# Fitting a nanobody to ClpS

The target was the ATP-dependent Clp protease adapter protein ClpS from Pelagibacterium, and the binder was a 124-residue nanobody. Every structure and outcome here came from computational prediction, with no binding measured.

Target sequence: MSDTSTKQRTQTKLKTARPKLHKVILINDDYTPREFVVKVLESVFRLAEPQAESIMMTAHQKGAAVIAVYTKEIAETKADEAIELSQQFGFPLMVTTEPEE

Starting nanobody: DVQLVESGGGLVQPGGSLRLSCAYSGSSVSNGILDWYRQAPGKERELVAGIGRRISTGADSTNYADSVKGRFTISRDSAKNTVYLQMNSLKPEDTAVYYCNAFAVVNGVLGSYWGQGTQVTVSS

The two are predicted to dock like this:
């Protein structure tokens, strides 16, 4: 990989943009229990418990935390799964996506 | 009160199969998340597989650790209040204590409930 050999793309016509990676972002709130947030991070995002606890604490302390980065479609699917699970349990957890760049 | 009891662990040769069972009590548990975790000696506990019910469709939603995808299958029989983990093509690195976890709202209170664990040993 090391990659620097693609610095100039042939672009005769606009063909396609490469898929961008997207961040999935955990948004802090005052109602969702911390243990539930950790469970979502483990179940939906497959994070190990210590990493999930760290991300939850970052969101608590800073208002938001990046959970993970995926292609757009996967990021949106994962965010939707997290939100649906939260609704199922009766919590207002918010998870959003945005382009990484 | 929620109780979970794992069974089905044992000693098996590499390439073999085992089926773990987790019998749970409590009617609210079926609406929660039911997971299998494992912990090998000297390692942190890790989520292996999970099953929940998707409210929008009523269908089960499953997830797996990358290390077990294609080899392990989680399923449940709600009529028997039991979750299963079918483990195929077992490897020595699957050796661990396997724990059943239920994560559910019970009587309006969120709780996490664990079984006692069952040992799986994969060795020649």
């Amino acid at each position: 990989m090391s990659d620097t050999s693609t610095k100039q793309r042939t672009q005769t016509k606009l063909k396609t943009a490469r898929p961008k990676l997207h961040k999935v972002i955990l948004i802090n709130d005052d109602y969702t229990p911390r243990e539930f947030v950790v469970k979502v991070l483990e179940s939906v995002f497959r994070l190990a418990e210590p990493q999930a606890e760290s991300i939850m604490m970052t969101a608590h302390q800073k208002g938001a935390a990046v959970i993970a980065v995926y292609t757009k479609e996967i990021a949106e699917t994962k965010a939707d799964e997290a939100i649906e699970l939260s609704q199922q349990f009766g919590f207002p957890l918010m998870v959003t996506t945005e382009p990484e760049e | 009160d929620v109780q979970l009891v794992e069974s089905g662990g044992g000693l098996v040769q590499p390439g073999g199969s085992l089926r773990l069972s987790c019998a749970y009590s409590g009617s609210s548990v079926s609406n929660g998340i039911l997971d299998w975790y494992r912990q090998a000696p000297g390692k942190e506990r890790e989520l292996v597989a999970g099953i929940g019910r998707r409210i929008s469709t009523g269908a089960d939603s499953t997830n797996y650790a990358d290390s077990v995808k294609g080899r392990f299958t989680i399923s449940r029989d709600s009529a028997k209040n039991t979750v299963y983990l079918q483990m195929n093509s077992l490897k020595p690195e699957d050796t661990a204590v396997y724990y059943c976890n239920a994560f559910a709202v019970v009587n309006g209170v969120l709780g996490s409930y664990w079984g006692q664990g069952t040992q799986v040993t994969v060795s020649s």

Numbering runs sequentially along each chain, without an antibody scheme.

The starting design sat against a largely helical face of ClpS. Its I33 in CDR1, with F103 and L110 in CDR3, covered a patch around target F36, L85 and F89. Binder D35, Y37 and N101 made polar contacts with target K39, while CDR2 lay along target E84 and Q88. Framework residues reached target E42, R46, E49 and P50.

Each trial was compared with the working design, the best so far, which changed only when a variant beat it.

## Trial 1: D35N, R53K, V105A

Binder D35 formed a salt bridge with target K39, the R53 backbone hydrogen-bonded to target Q88, and V105 grazed target F89. The variant was expected to be a much weaker binder and had no reliable pose. Neutral asparagine cannot keep the salt bridge, which may have contributed.

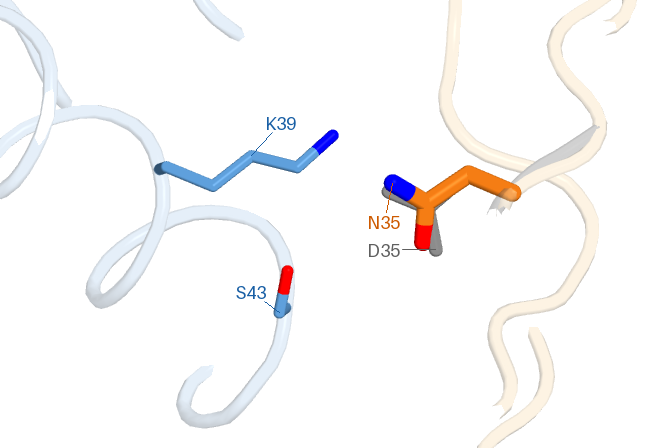
D35N overlaid on the earlier pose near target K39 and S43, with the old side chain gray, the new one orange and target residues blue. Each close-up shows one of several predicted models, with close polar atoms joined by dashes; the discussion ignores those that don't recur across predictions.

## Trial 2: D35R, R54W

These substitutions replaced the partner of target K39 and a CDR2 arginine that brushed target E84. They were predicted to be highly damaging, leaving the nanobody without a dependable placement. Arginine at 35 would face another positive charge, a plausible source of repulsion.

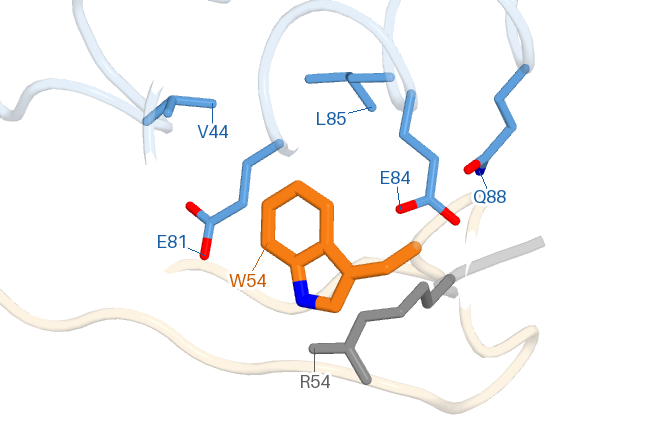
R54W overlaid on the earlier pose near target E81, E84 and Q88.

## Trial 3: I33M, I55Y, F103E

Binder I33 rested on target K39, L85 and F89, I55 on target E84 and Q88, and F103 on target E35, F36, K39 and F89. Predicted binding fell sharply, and the pose became uncertain. Glutamate probably suited the ring's partly nonpolar surroundings poorly, though any of the substitutions could have mattered.

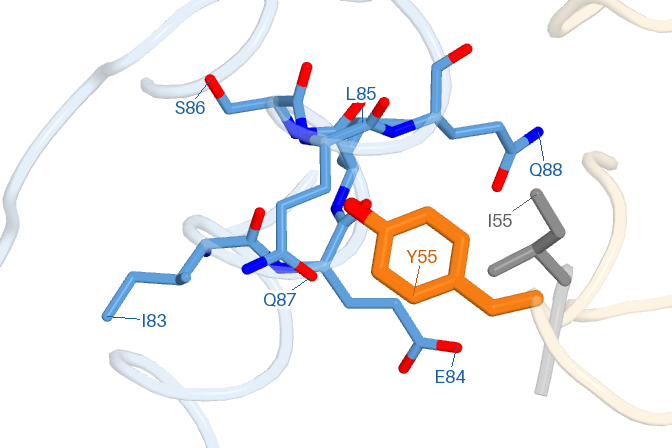
I55Y overlaid on the earlier pose near target E84 and Q88.

## Trial 4: V105L, S112H

In CDR3, V105 only skimmed target F89, and S112 had no consistent contact. The pair was predicted to be tolerated, with no real gain, and was not kept.

L105 packed against target F89, and H112 hydrogen-bonded to target E35. The T62 backbone also bonded to target R46, but Y37 lost its hydrogen bonds to target K39 and E42, as did R53 to target Q88. Gains and losses may have cancelled.

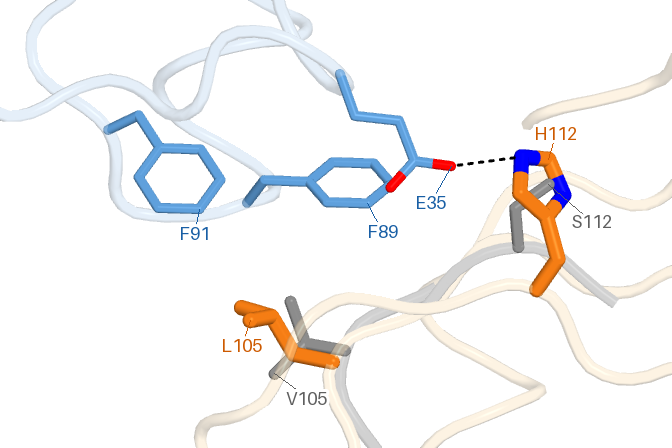
V105L and S112H with target E35, F89 and F91.

## Trial 5: N31I, G32R, V105M

The N31 backbone in CDR1 bonded to target Q88, while G32 and V105 lightly touched target F89. This combination was predicted to impair binding severely and yielded no trustworthy pose. Replacing glycine with a long, charged residue may have crowded or reshaped CDR1.

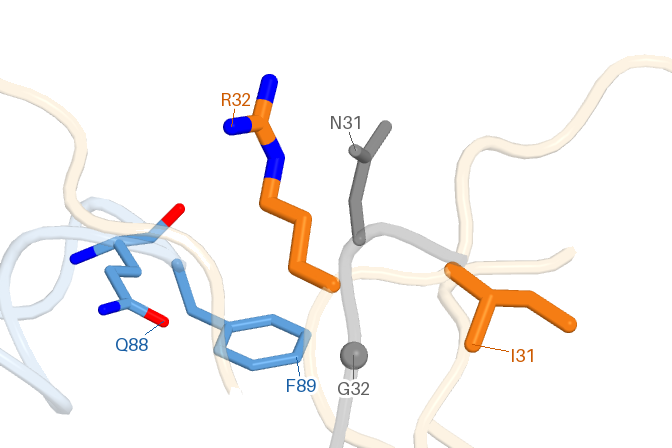
G32R and N31I beside target Q88 and F89.

## Trial 6: N101Y, L110F

Binder N101 hydrogen-bonded to target K39, and L110 nestled among target P33, E35, F36, F89 and F91. A far weaker binder was expected, with no clear docking position. Both replacements were bulky rings, perhaps too large for the available space.

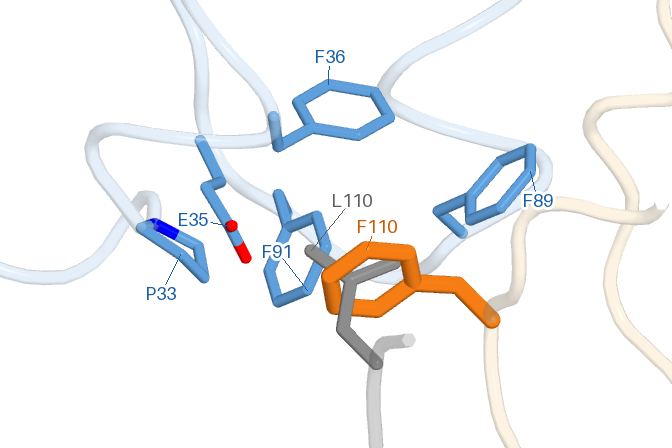
L110F among target P33, F36, F89 and F91.

## Trial 7: D35Q, S56G

Binder D35 paired with target K39, and S56 in CDR2 bonded to target E84 through both backbone and side chain. The substitutions were predicted to be very damaging, and placement was unreliable. Removing both a charge and a hydroxyl likely weakened two separate polar anchors.

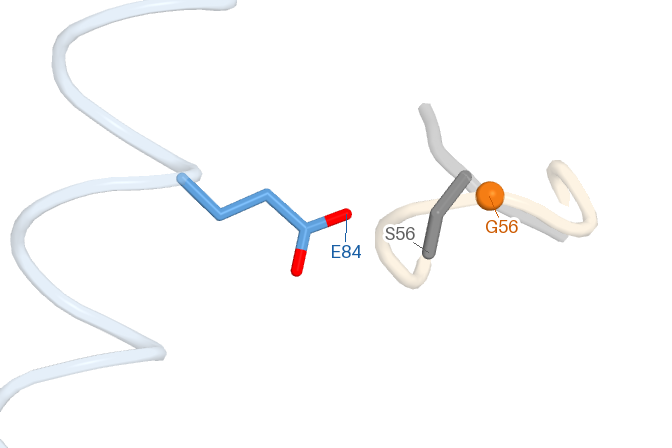
S56G overlaid on the earlier pose beside target E84.

## Trial 8: R54E, S56R, F103Q

Binder R54 and S56 lay by target E84, and F103 covered target F36 and its neighbours. The variant was expected to bind much more weakly and found no convincing pose. Glutamate beside an acidic helix, the missing hydroxyl and the lost ring were all possible causes.

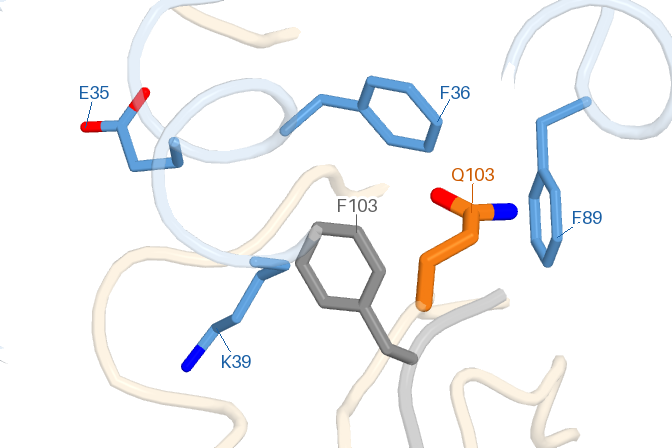
F103Q near target E35, F36, K39 and F89.

## Trial 9: I55F, N101A

Binder I55 leaned on target E84 and Q88, while N101 bonded to target K39. Predicted binding suffered heavily, with no secure pose. Alanine cannot supply that side-chain bond, and a ring at 55, also present in trial 3, may have fitted this polar surface badly.

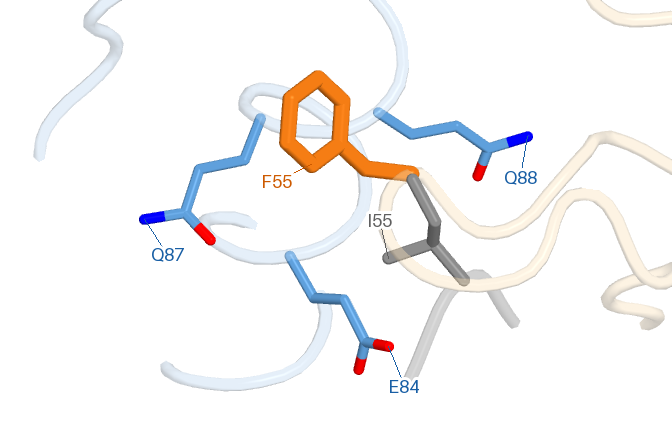
I55F beside target E84, Q87 and Q88.

## Trial 10: R53G, F103V, L110M

Binder R53 held target Q88 through its backbone, and F103 and L110 shared target F36 and F89. The changes were predicted to impair binding greatly, leaving the arrangement unresolved. Reshaping both CDR3 side chains may have spoiled their joint fit, while glycine could have loosened CDR2.

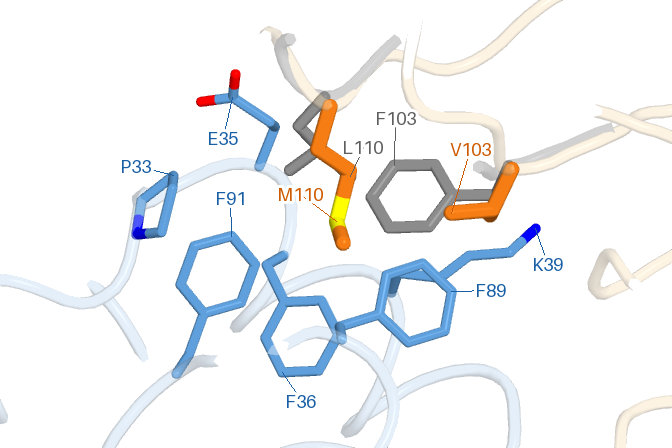
L110M and F103V overlaid on the earlier pose near target F36, F89 and F91.

## Trial 11: R53K, F103L

The same backbone contact to target Q88 and ring against target F36 were involved here. Although both substitutions were conservative, a much weaker binder was expected, and no firm pose emerged. Leucine may not reproduce phenylalanine's broad, flat surface, but R53K could share the blame.

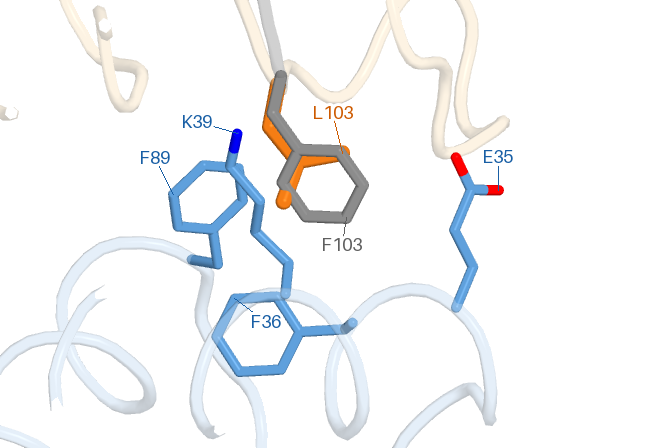
F103L near target E35, F36, K39 and F89.

## Trial 12: R54K, L110M

Binder R54 just reached target E84, and L110 sat between target P33, F36, F89 and F91. The pair was predicted to impair binding, less drastically than the preceding trial, though the pose was again doubtful. Charge and hydrophobicity were preserved, so side-chain shape probably mattered.

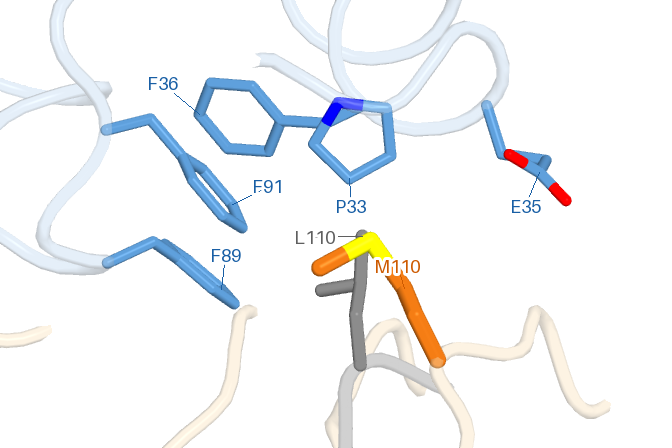
L110M among target P33, F36, F89 and F91.

## Trial 13: R54P, F103I

Binder R54 skirted target E84, while F103 spanned target E35, F36, K39 and F89. The prediction was a large loss of binding, without a settled pose. Proline may have distorted CDR2, and isoleucine may have covered the aromatic patch poorly.

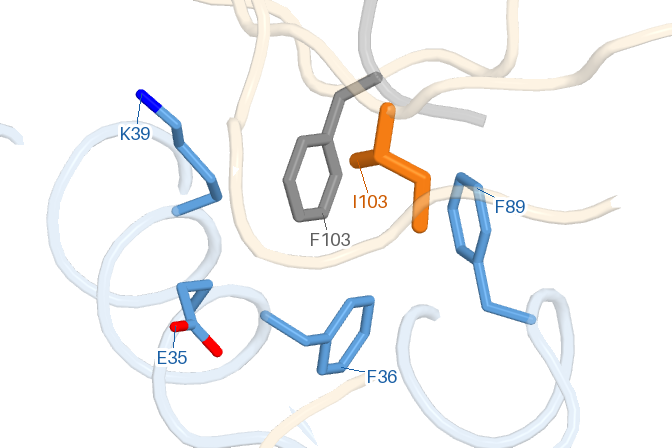
F103I near target E35, F36, K39 and F89.

## Trial 14: L34M, R54D

L34 in CDR1 had no lasting target contact, and R54 made only a glancing one with target E84. These substitutions were predicted to be strongly damaging and gave no credible pose. Aspartate could have been repelled by target E84, though methionine might also have disturbed the nanobody's core.

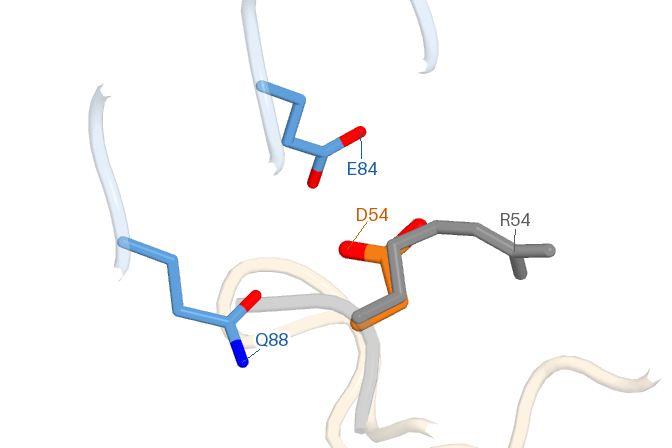
R54D overlaid on the earlier pose near target E84 and Q88.

## Trial 15: D35W, R53Q, N101E

Binder D35 and N101 both engaged target K39, and the R53 backbone met target Q88. The variant was expected to be far weaker and could not be placed reliably. Tryptophan probably crowded the lysine, and a new acid at 101 did not rescue the combination.

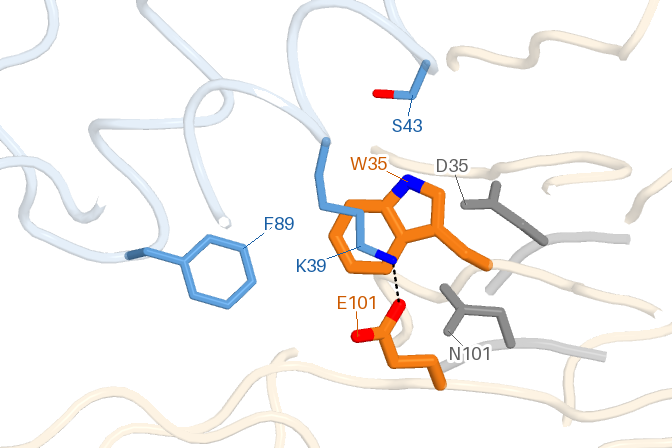
D35W and N101E near target K39, S43 and F89.

## Trial 16: G52Y, V105L

G52 in CDR2 had no regular target contact, and V105 grazed target F89. The pair was predicted to improve binding greatly and became the working design.

Y52 packed against target E81 and L85 and hydrogen-bonded to E81, while L105 settled on target F89. Binder S61 gained a bond to target E81, and N63 to the target S43 backbone. Target Q88 exchanged a backbone bond from N31 for one from I55.

Tyrosine likely filled space that glycine had left empty. The unchanged outcome with V105L in trial 4 also points toward Y52, although neither substitution was tested alone.

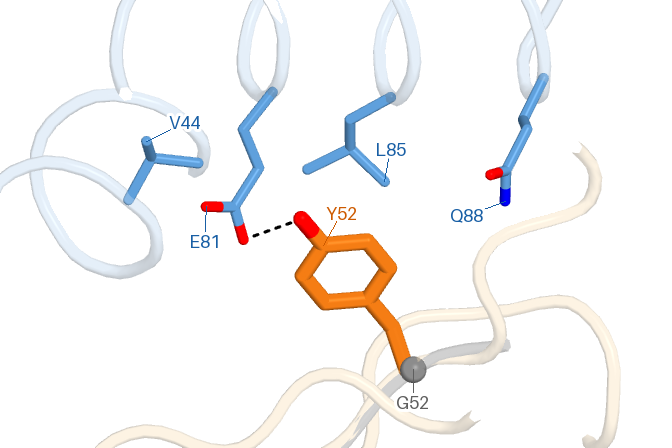
G52Y with target V44, E81, L85 and Q88.

## Trial 17: R54K, F103E

In the new working design, R54 packed against target E84 and formed a salt bridge with it. F103 still covered target E35, F36, K39 and F89. The variant was expected to be a weaker binder and was set aside.

K54 paired with target E81 instead, and Y52 and S61 lost their contacts there. E103 touched only target K39. A salt bridge gained between binder R45 and target E49 apparently could not offset these losses.

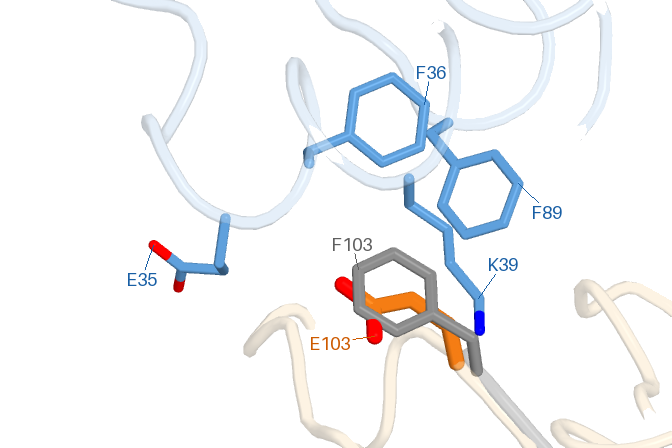
F103E near target E35, F36, K39 and F89.

## Trial 18: I55S, A104V, S112H

Binder I55 met target Q88 through packing and a backbone bond, A104 brushed target F89, and S112 lacked a stable partner. The set was predicted to be advantageous and was carried forward.

S55 kept the Q88 contacts and added hydrogen bonds to target E84 and Q88. H112 bonded to target E35, while V104 still only skimmed target F89. Y52 moved from target E81 toward S43 and V44, and R54 packed on target E81 as S61 let go. A small hydroxyl plausibly suited the polar helix better than isoleucine, but its share of the gain was not isolated.

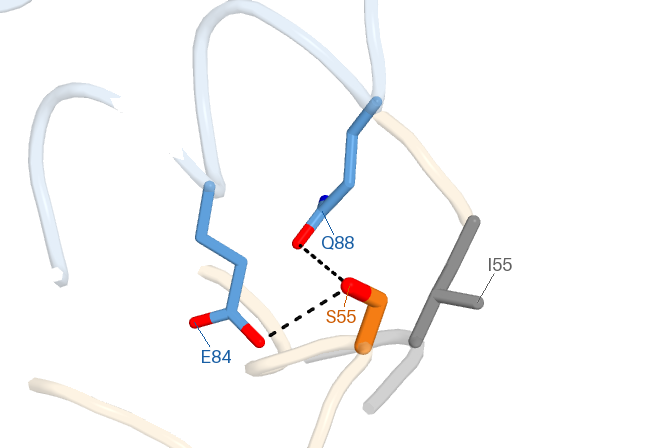
I55S beside target E84 and Q88.

## Trial 19: F103R, L105F

Binder F103 lay against target E35, F36 and K39, and L105 against target F89. The pair was predicted to impair binding severely, gave no reliable pose and was discarded. Arginine may have been repelled by target K39, and the larger ring at 105 may have caused crowding.

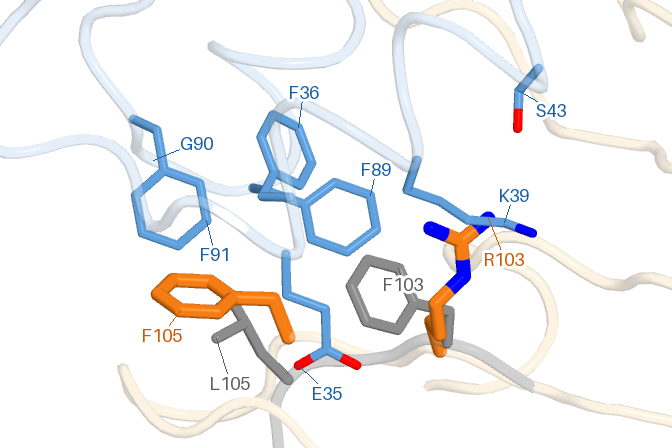
F103R and L105F overlaid on the earlier pose near target F36, K39 and F89.

## The resulting design

The best design came from trial 18 and carried G52Y, I55S, A104V, V105L and S112H. It was expected to be a much stronger binder than the start, and its interface was modelled with confidence.

Final nanobody: DVQLVESGGGLVQPGGSLRLSCAYSGSSVSNGILDWYRQAPGKERELVAGIYRRSSTGADSTNYADSVKGRFTISRDSAKNTVYLQMNSLKPEDTAVYYCNAFVLVNGVLGHYWGQGTQVTVSS

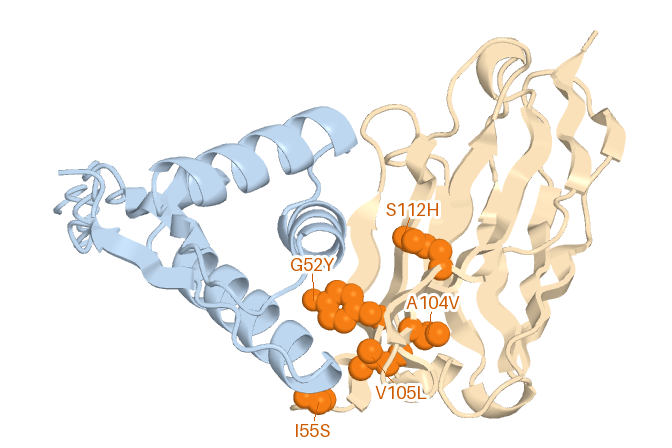
The final complex, with the target pale blue, the binder pale orange and side chains that differ from the start as orange spheres.

## What ClpS wants from a binder

The predictions favor well-fitted nonpolar side chains on the target's aromatic patch: F103 against F36, L105 against F89, and L110 among P33, F36, F89 and F91. Binder I33 and Y52 extend that cover across target L85, with the tyrosine also reaching target S43 and V44.

Around the patch, they favor matched polar groups. Binder D35 and Y37 engage target K39, and H112 meets target E35. In CDR2, R54 pairs with target E81 and E84, while small hydroxyls at 55 and 56 bond along the helix bearing target E84 and Q88.

The predictions discourage removing the acid at 35, placing an acid at 54 or a ring at 55, and replacing F103 or L110, even conservatively. Because substitutions always came in groups, these preferences remain inferences about the individual positions.